The target was the ribonuclease VapC from Actinomycetes.

Target sequence: MNDRYLIDKSALARYPKPAVRAVIDPLHNAGLLAVCGAVELEILHSARSKADAERIRDEMRGFDWLPTPDEAWDRALDVQTRLITVGNWKALSVSDLVIAATAERHGATVLHYDGDYDMIAGVTGQPTRWVVSPGTAD

Starting minibinder sequence: LLEILDKFNYDEVKKLEKKLLKYLNKKFDKVEDYLAENGSSEERTSFRQLAHKIIVEVRRIFAIAAERAAAR

Co-folded model of the target and the binder:
Amino acid sequence: MNDRYLIDKSALARYPKPAVRAVIDPLHNAGLLAVCGAVELEILHSARSKADAERIRDEMRGFDWLPTPDEAWDRALDVQTRLITVGNWKALSVSDLVIAATAERHGATVLHYDGDYDMIAGVTGQPTRWVVSPGTAD
Amino acid sequence: LLEILDKFNYDEVKKLEKKLLKYLNKKFDKVEDYLAENGSSEERTSFRQLAHKIIVEVRRIFAIAAERAAAR
């Protein structure tokens, strides 16, 4: 049984909210949170300075690392194709597709605050988890 | 390491943890910067995973020591 969570930027960005900290902190302390390249790219993109980027780099080492192999890219493309077939593809970011495919490949649950993952899970059946109930951390 | 840390109080354990993590992260930055210039993709990924395992293990050991100190 794999109980690791691949945490999305949407959940991390809401960390200052007490209800979000109450979920994230126990998982982090238990070593159950991971990031992948797509998550790290998004977080580092938001860095405000070199010093801020270095601080973020240090913080990211506190998360497990889930590599994104070619098979996860292939899966992300397959999921996107299925969503195109039903007319839903334009609402999804590219990063959400890659993050979901990475989590699926490694048997991890996506921990998020972004309804796009419900749409992806509708196609893949993979586990995803709202960090807190939708609408409570906007 | 835990046996040694058990000789320290809660505040001392937390300070040592901060110092050790700061030291390790500085060293990890240097190795990762070197590998960005000189390493293969596989070497960069392998080192990142090693650095992560070290950070998590350090935090795990210090968390146990801190919990024991608080219980004393």

All structures and effects were computed by a predictive model, and none was measured in the laboratory.

## Mutant 1: R48E/H52N

The paired edit R48E/H52N, in helix 3 of the binder, was predicted to weaken binding. Neither the starting design nor the mutant could be placed reliably on the target, so no contact explained the loss.

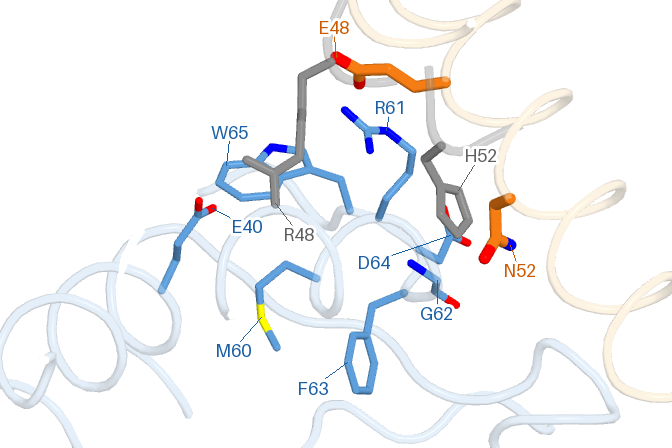
R48E/H52N near target Glu40, Met60 and Trp65, with old side chains in gray, new ones in orange and target residues in blue. Here and below, any dashes link polar atoms that lie close in one sampled model; the text goes by what most predictions agree on, which may be fewer bonds.

## Mutant 2: E32N

In helix 2, E32N gave a large predicted gain and became the current lead. The binder now adopted a well-defined pose, with helices 2 and 3 against the target. The new amide only grazed target Arg61, however, which did not account for so large an effect.

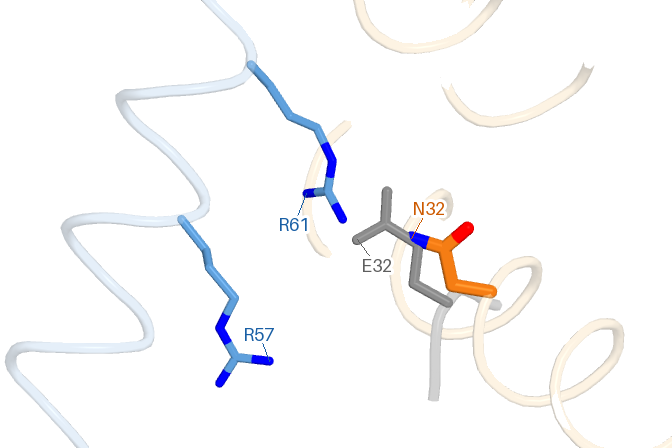
E32N beside target Arg57 and Arg61.

## Mutant 3: R48A

R48A was expected to reduce affinity sharply. In the current lead, binder Arg48 formed a salt bridge with target Glu40 and lay against target Trp65. Alanine offered neither the charge nor the reach, which probably explained why the mutant had no reliable pose.

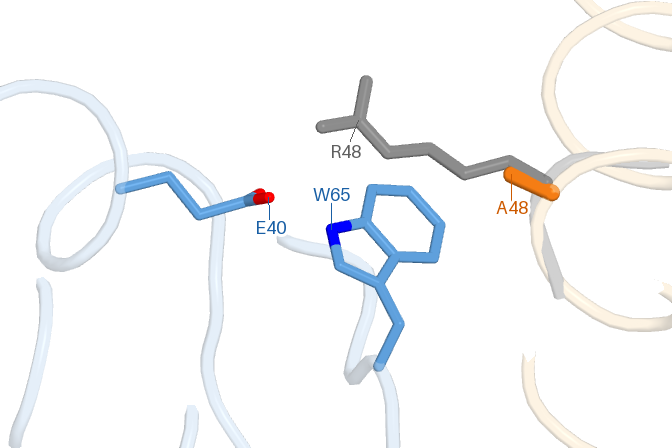
R48A, overlaid on the earlier pose, with target Glu40 and Trp65.

## Mutant 4: I55E

A large predicted loss followed from I55E in helix 3. Binder Ile55 had rested against target Arg61, and although glutamate could in principle pair with arginine, the pose became uncertain. This suggested that the position served as a nonpolar support for the arginine side chain.

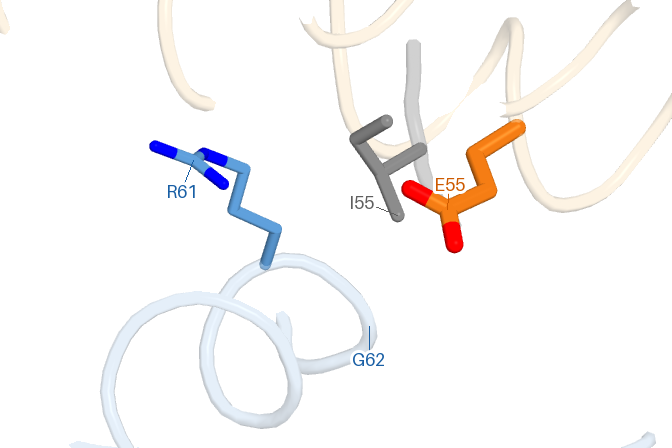
I55E beside target Arg61 and Gly62.

## Mutant 5: K53N/I55V

Together, K53N/I55V in helix 3 were predicted to weaken binding greatly. Binder Lys53 had formed a salt bridge with target Asp64, while lying near the like charge of target Arg4. The edits removed this charge and shortened the side chain supporting target Arg61, and either could have caused the loss of a defined pose.

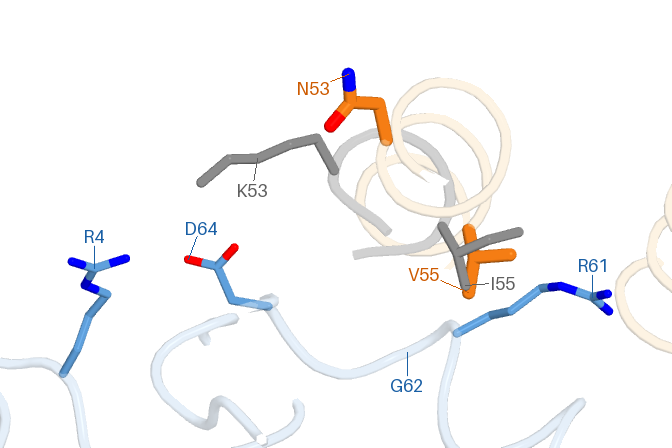
K53N/I55V with target Arg4, Arg61, Gly62 and Asp64.

## Mutant 6: R59W

Further along helix 3, R59W produced a large predicted loss. Binder Arg59 had both hydrogen-bonded to and leaned against target His28, whereas the mutant could not be placed with confidence. A rigid indole presumably could not reproduce the flexible reach and polar tip of arginine.

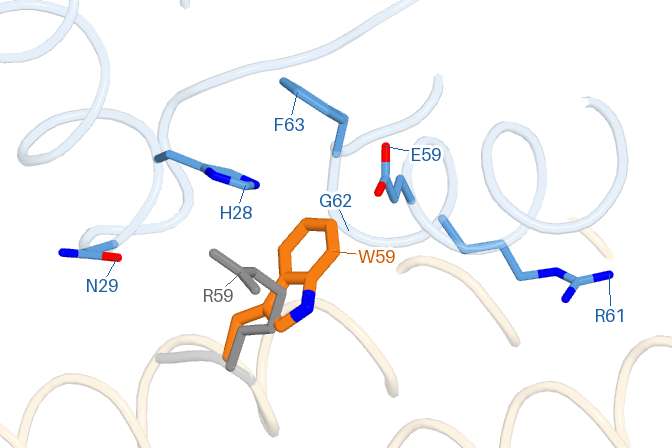
R59W, overlaid on the earlier pose, near target His28, Asn29 and Gly62.

## Mutant 7: F28L/V56M

F28L/V56M, spanning helices 2 and 3, was expected to reduce affinity substantially. Binder Phe28 had packed against target Arg61, which leucine scarcely reached. Binder Val56 had sat on target Gly31 and Phe63, whereas methionine met target Asp58 and Glu59 in a shifted pose. Binder His52 also lost its hydrogen bond to the backbone of target Met60, and binder Thr45 and Gln49 left target Trp65. Neither edit could be blamed individually.

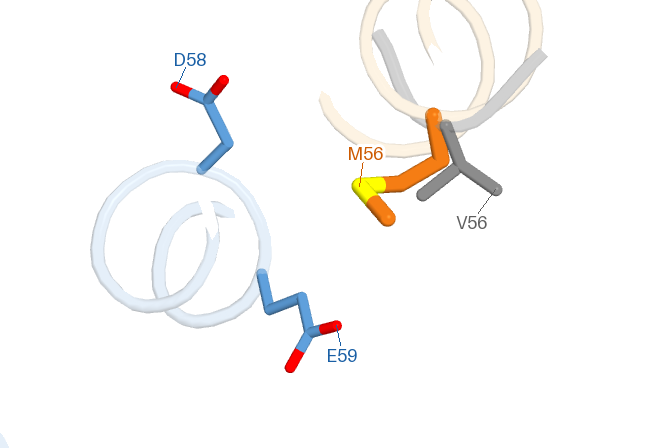
V56M with target Asp58 and Glu59, the old binder overlaid on the new pose.

## Mutant 8: D29N

The helix 2 edit D29N was predicted to weaken binding markedly. Binder Asp29 had formed a salt bridge with target Arg61, despite lying close to the acidic target Asp58. The neutral amide left no dependable pose, suggesting that the bridge had outweighed the repulsion.

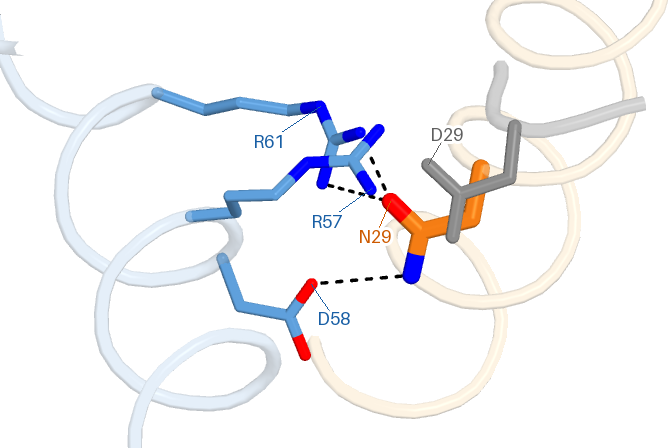
D29N with target Arg57, Asp58 and Arg61.

## Mutant 9: F28E/V56G

For F28E/V56G, the result was a large predicted loss. Binder Glu28 replaced aromatic packing against target Arg61 with a salt bridge, while binder Asp29 lost its own bridge to that residue. Glycine gave up the valine's contacts with target Gly31 and Phe63 and may have loosened helix 3. New contacts elsewhere, including binder Arg60 against target Asn29, apparently did not compensate.

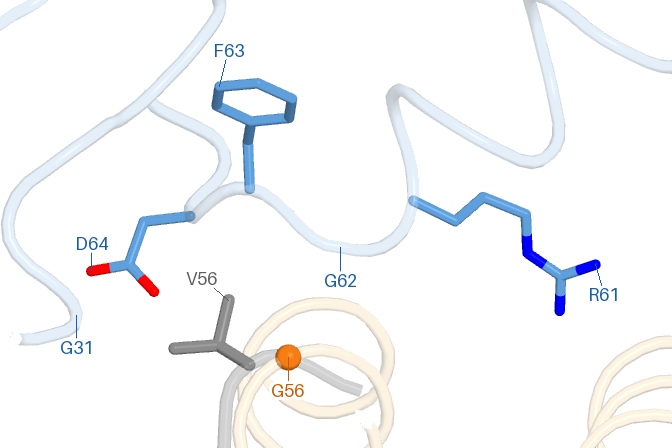
V56G near target Gly31, Arg61, Gly62 and Phe63.

## Mutant 10: D29E/I55D

Affinity was expected to fall steeply with D29E/I55D. The edits lengthened the acid paired with target Arg61 and replaced the isoleucine against it with a carboxylate, leaving the pose unresolved. The result resembled that of I55E, although a contribution from D29E could not be excluded.

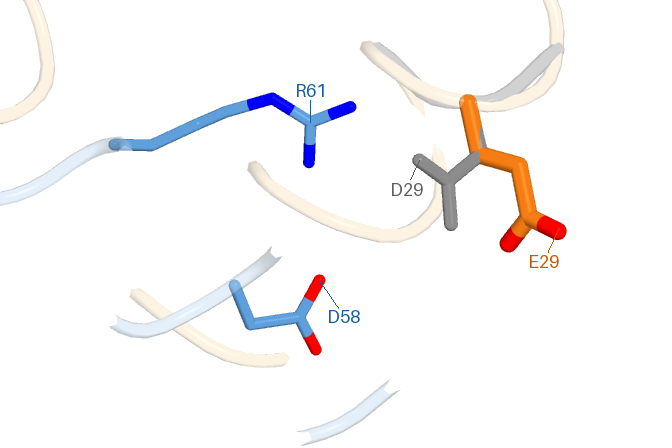
D29E, overlaid on the earlier pose, with target Asp58 and Arg61.

## Mutant 11: V58A

V58A in helix 3 left predicted binding essentially unchanged. Neither valine nor alanine made a persistent contact with the target, consistent with a position outside the interface. The edit was not retained.

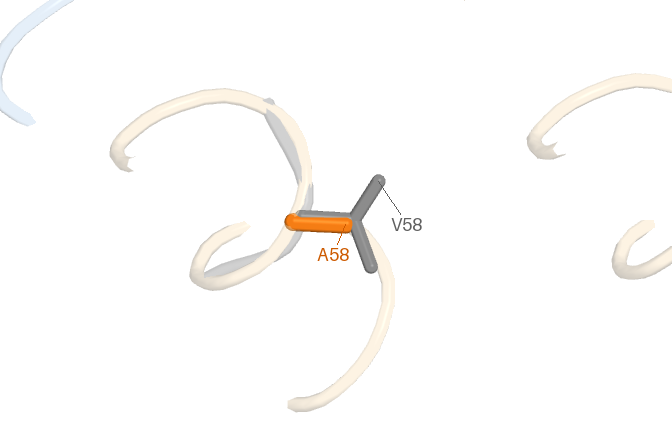
V58A, with no target residue close enough to be drawn.

## Mutant 12: N25Y

N25Y in helix 2 brought a large predicted loss. Binder Asn25 had lain against target Asp58 and hydrogen-bonded to target Arg61. With tyrosine, no clear pose emerged, perhaps because the bulky ring could not offer a hydrogen bond at the same short distance.

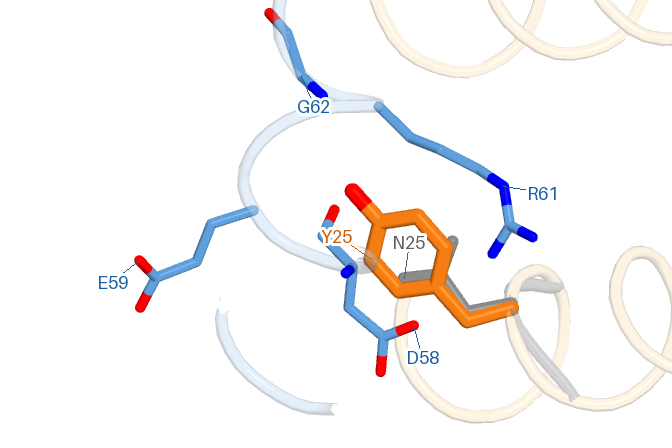
N25Y, overlaid on the earlier pose, with target Asp58, Glu59, Arg61 and Gly62.

## Mutant 13: R48W

R48W was predicted to weaken binding severely. Tryptophan offered a broad surface for target Trp65 but could not replace the salt bridge to target Glu40, and the binder lost its defined placement. Taken with R48A, this implied that bulk alone was insufficient here.

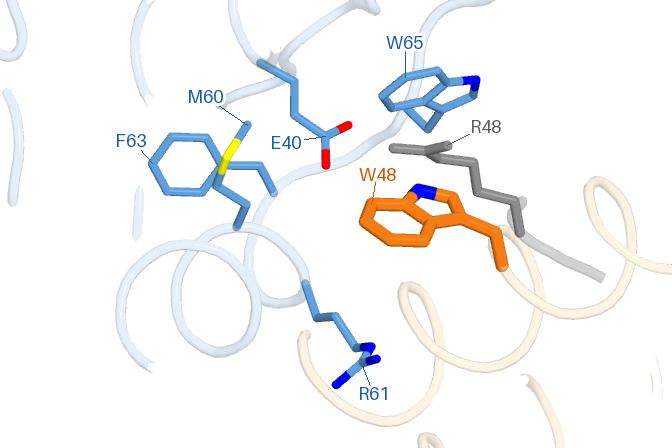
R48W near target Glu40, Met60 and Trp65.

## Mutant 14: N32E/A51S

N32E/A51S was expected to enhance affinity and became the current lead. The restored binder Glu32 formed salt bridges with target Arg57 and Arg61, while binder Ser51 in helix 3 only brushed the latter. Binder His52 gained a hydrogen bond to target Arg57, although binder Arg48 now approached that like charge and binder Thr45 left target Trp65.

Because N32E reversed the earlier edit, this mutant differed from the starting design only by A51S. Serine therefore appeared to permit a pose in which the glutamate was useful, though its own marginal contact did not explain how.

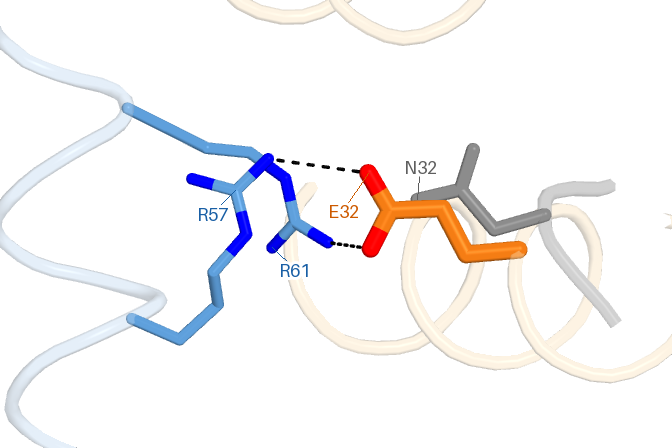
N32E with target Arg57 and Arg61.

## Mutant 15: R48E

The charge reversal R48E gave a predicted loss. Glutamate still rested against target Trp65, but it faced target Glu40 with a like charge in place of a salt bridge, and the hydrogen bond from binder His52 to target Arg57 disappeared. This again pointed to a need for positive charge at binder position 48.

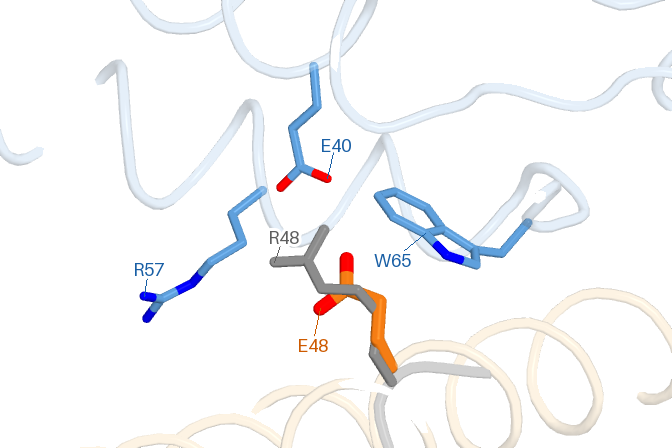
R48E with target Glu40, Arg57 and Trp65.

## Mutant 16: D29R

The charge reversal D29R was predicted to strengthen binding and was carried into the current lead. Aspartate had paired with target Arg61 while lying near target Asp58, and arginine exchanged these roles, bridging to the acid and approaching the like charge. It also reached target Glu54, and binder His52 gained packing against target Met60. Given the result for D29N, the position seemed to need a salt bridge, with the added packing perhaps favoring arginine.

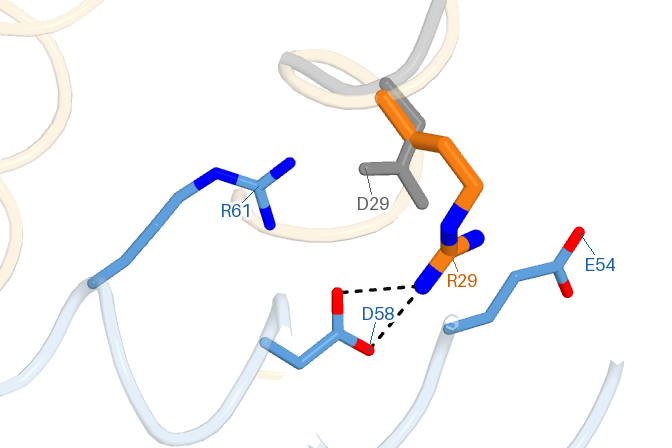
D29R with target Glu54, Asp58 and Arg61.

## Mutant 17: R29N/A63L

R29N/A63L was expected to reduce affinity. Binder Asn29 hydrogen-bonded to target Arg57, Asp58 and Arg61, but lacked the arginine's salt bridge and its contact with target Glu54. Target Arg57 gained a bridge to binder Asp33 while parting from binder His52. In helix 3, leucine touched target Asn29 as alanine had, so R29N was the likelier cause, although it was not isolated.

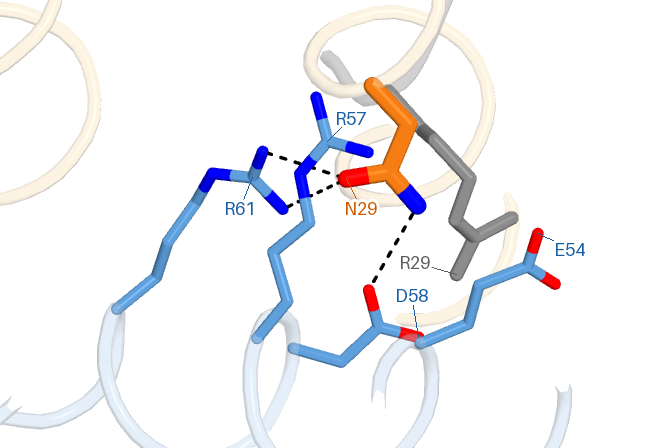
R29N with target Glu54, Arg57, Asp58 and Arg61.

## Mutant 18: E32D/I55L

A large predicted loss accompanied E32D/I55L. Both edits were conservative, yet no trustworthy pose remained. Aspartate may have been too short to bridge target Arg57 and Arg61, or leucine may have fitted against the latter less well than isoleucine.

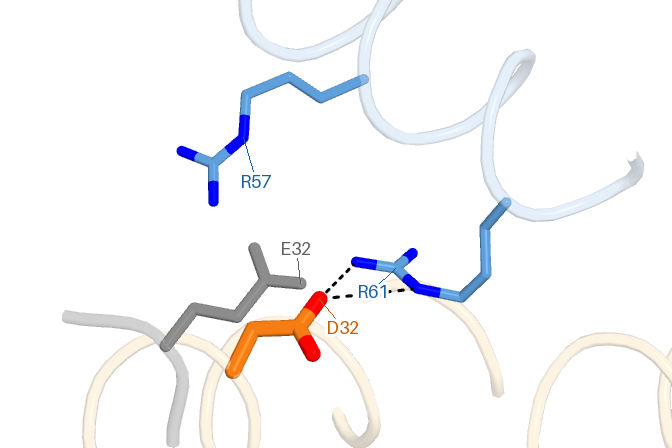
E32D with target Arg57 and Arg61.

## Mutant 19: N25Y/F28L

N25Y/F28L was predicted to weaken binding considerably. Binder Tyr25 lay against target Asp58 and Arg61, but hydrogen-bonded to the aspartate's backbone instead of the arginine, which binder Leu28 hardly reached. The contact of binder Arg29 with target Glu54 and the hydrogen bond of binder His52 to target Arg57 were also lost. Both edits plausibly disturbed the fit around target Arg61.

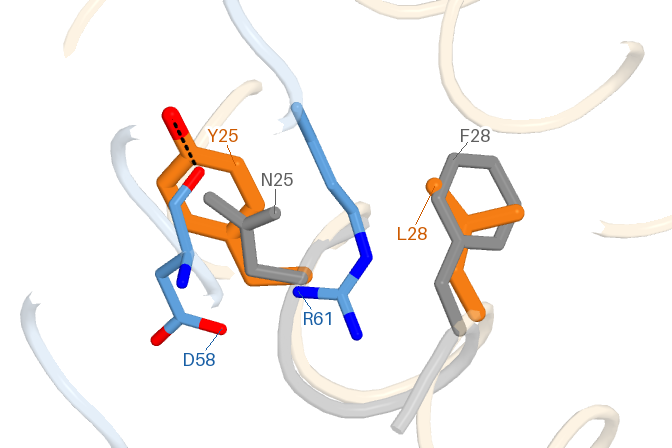
N25Y/F28L with target Asp58 and Arg61.

## The final design and the preferences of the target

The best design was mutant 16, which differed from the starting sequence by D29R/A51S and showed a large predicted gain over it, with a confidently modelled interface.

Final sequence: LLEILDKFNYDEVKKLEKKLLKYLNKKFRKVEDYLAENGSSEERTSFRQLSHKIIVEVRRIFAIAAERAAAR

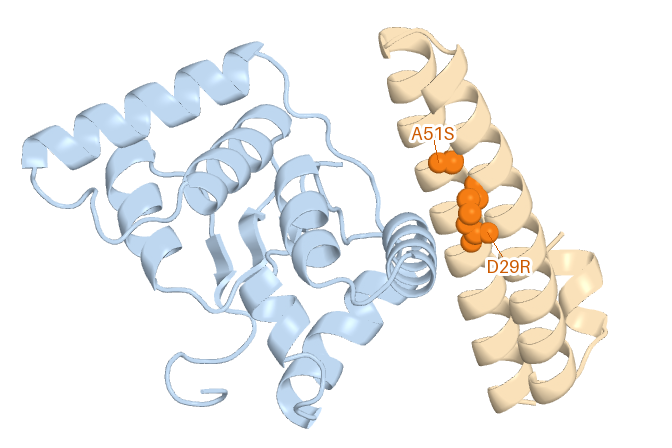
The final complex, with the target in pale blue, the binder in pale orange and the side chains changed by D29R/A51S as orange spheres.

The predictions favored a binder that surrounded target Arg61 and matched the charges around it. On binder helix 2, this meant a small hydrogen-bonding amide at position 25, an aromatic ring at 28, an arginine at 29 reaching target Glu54 and Asp58, and a glutamate at 32 bridging target Arg57 and Arg61, accompanied by serine at binder position 51.

On binder helix 3, they favored Arg48 for target Glu40 and Trp65, the nonpolar Ile55 for target Arg61, and Arg59 for hydrogen bonds to target His28 and Asn29. Binder His52 hydrogen-bonded to target Arg57 and the backbone of target Met60 and Phe63, while the compact binder Val56 covered target Gly31 and Phe63. The preferences at binder positions 28, 52 and 56 were less certain, because these were edited only in pairs.

The predictions disfavored removing the positive charge at binder position 48, neutralizing position 29, placing an acid at 55, or introducing large aromatic residues at 25 or 59. Even conservative edits around target Arg61, when combined, carried large predicted losses.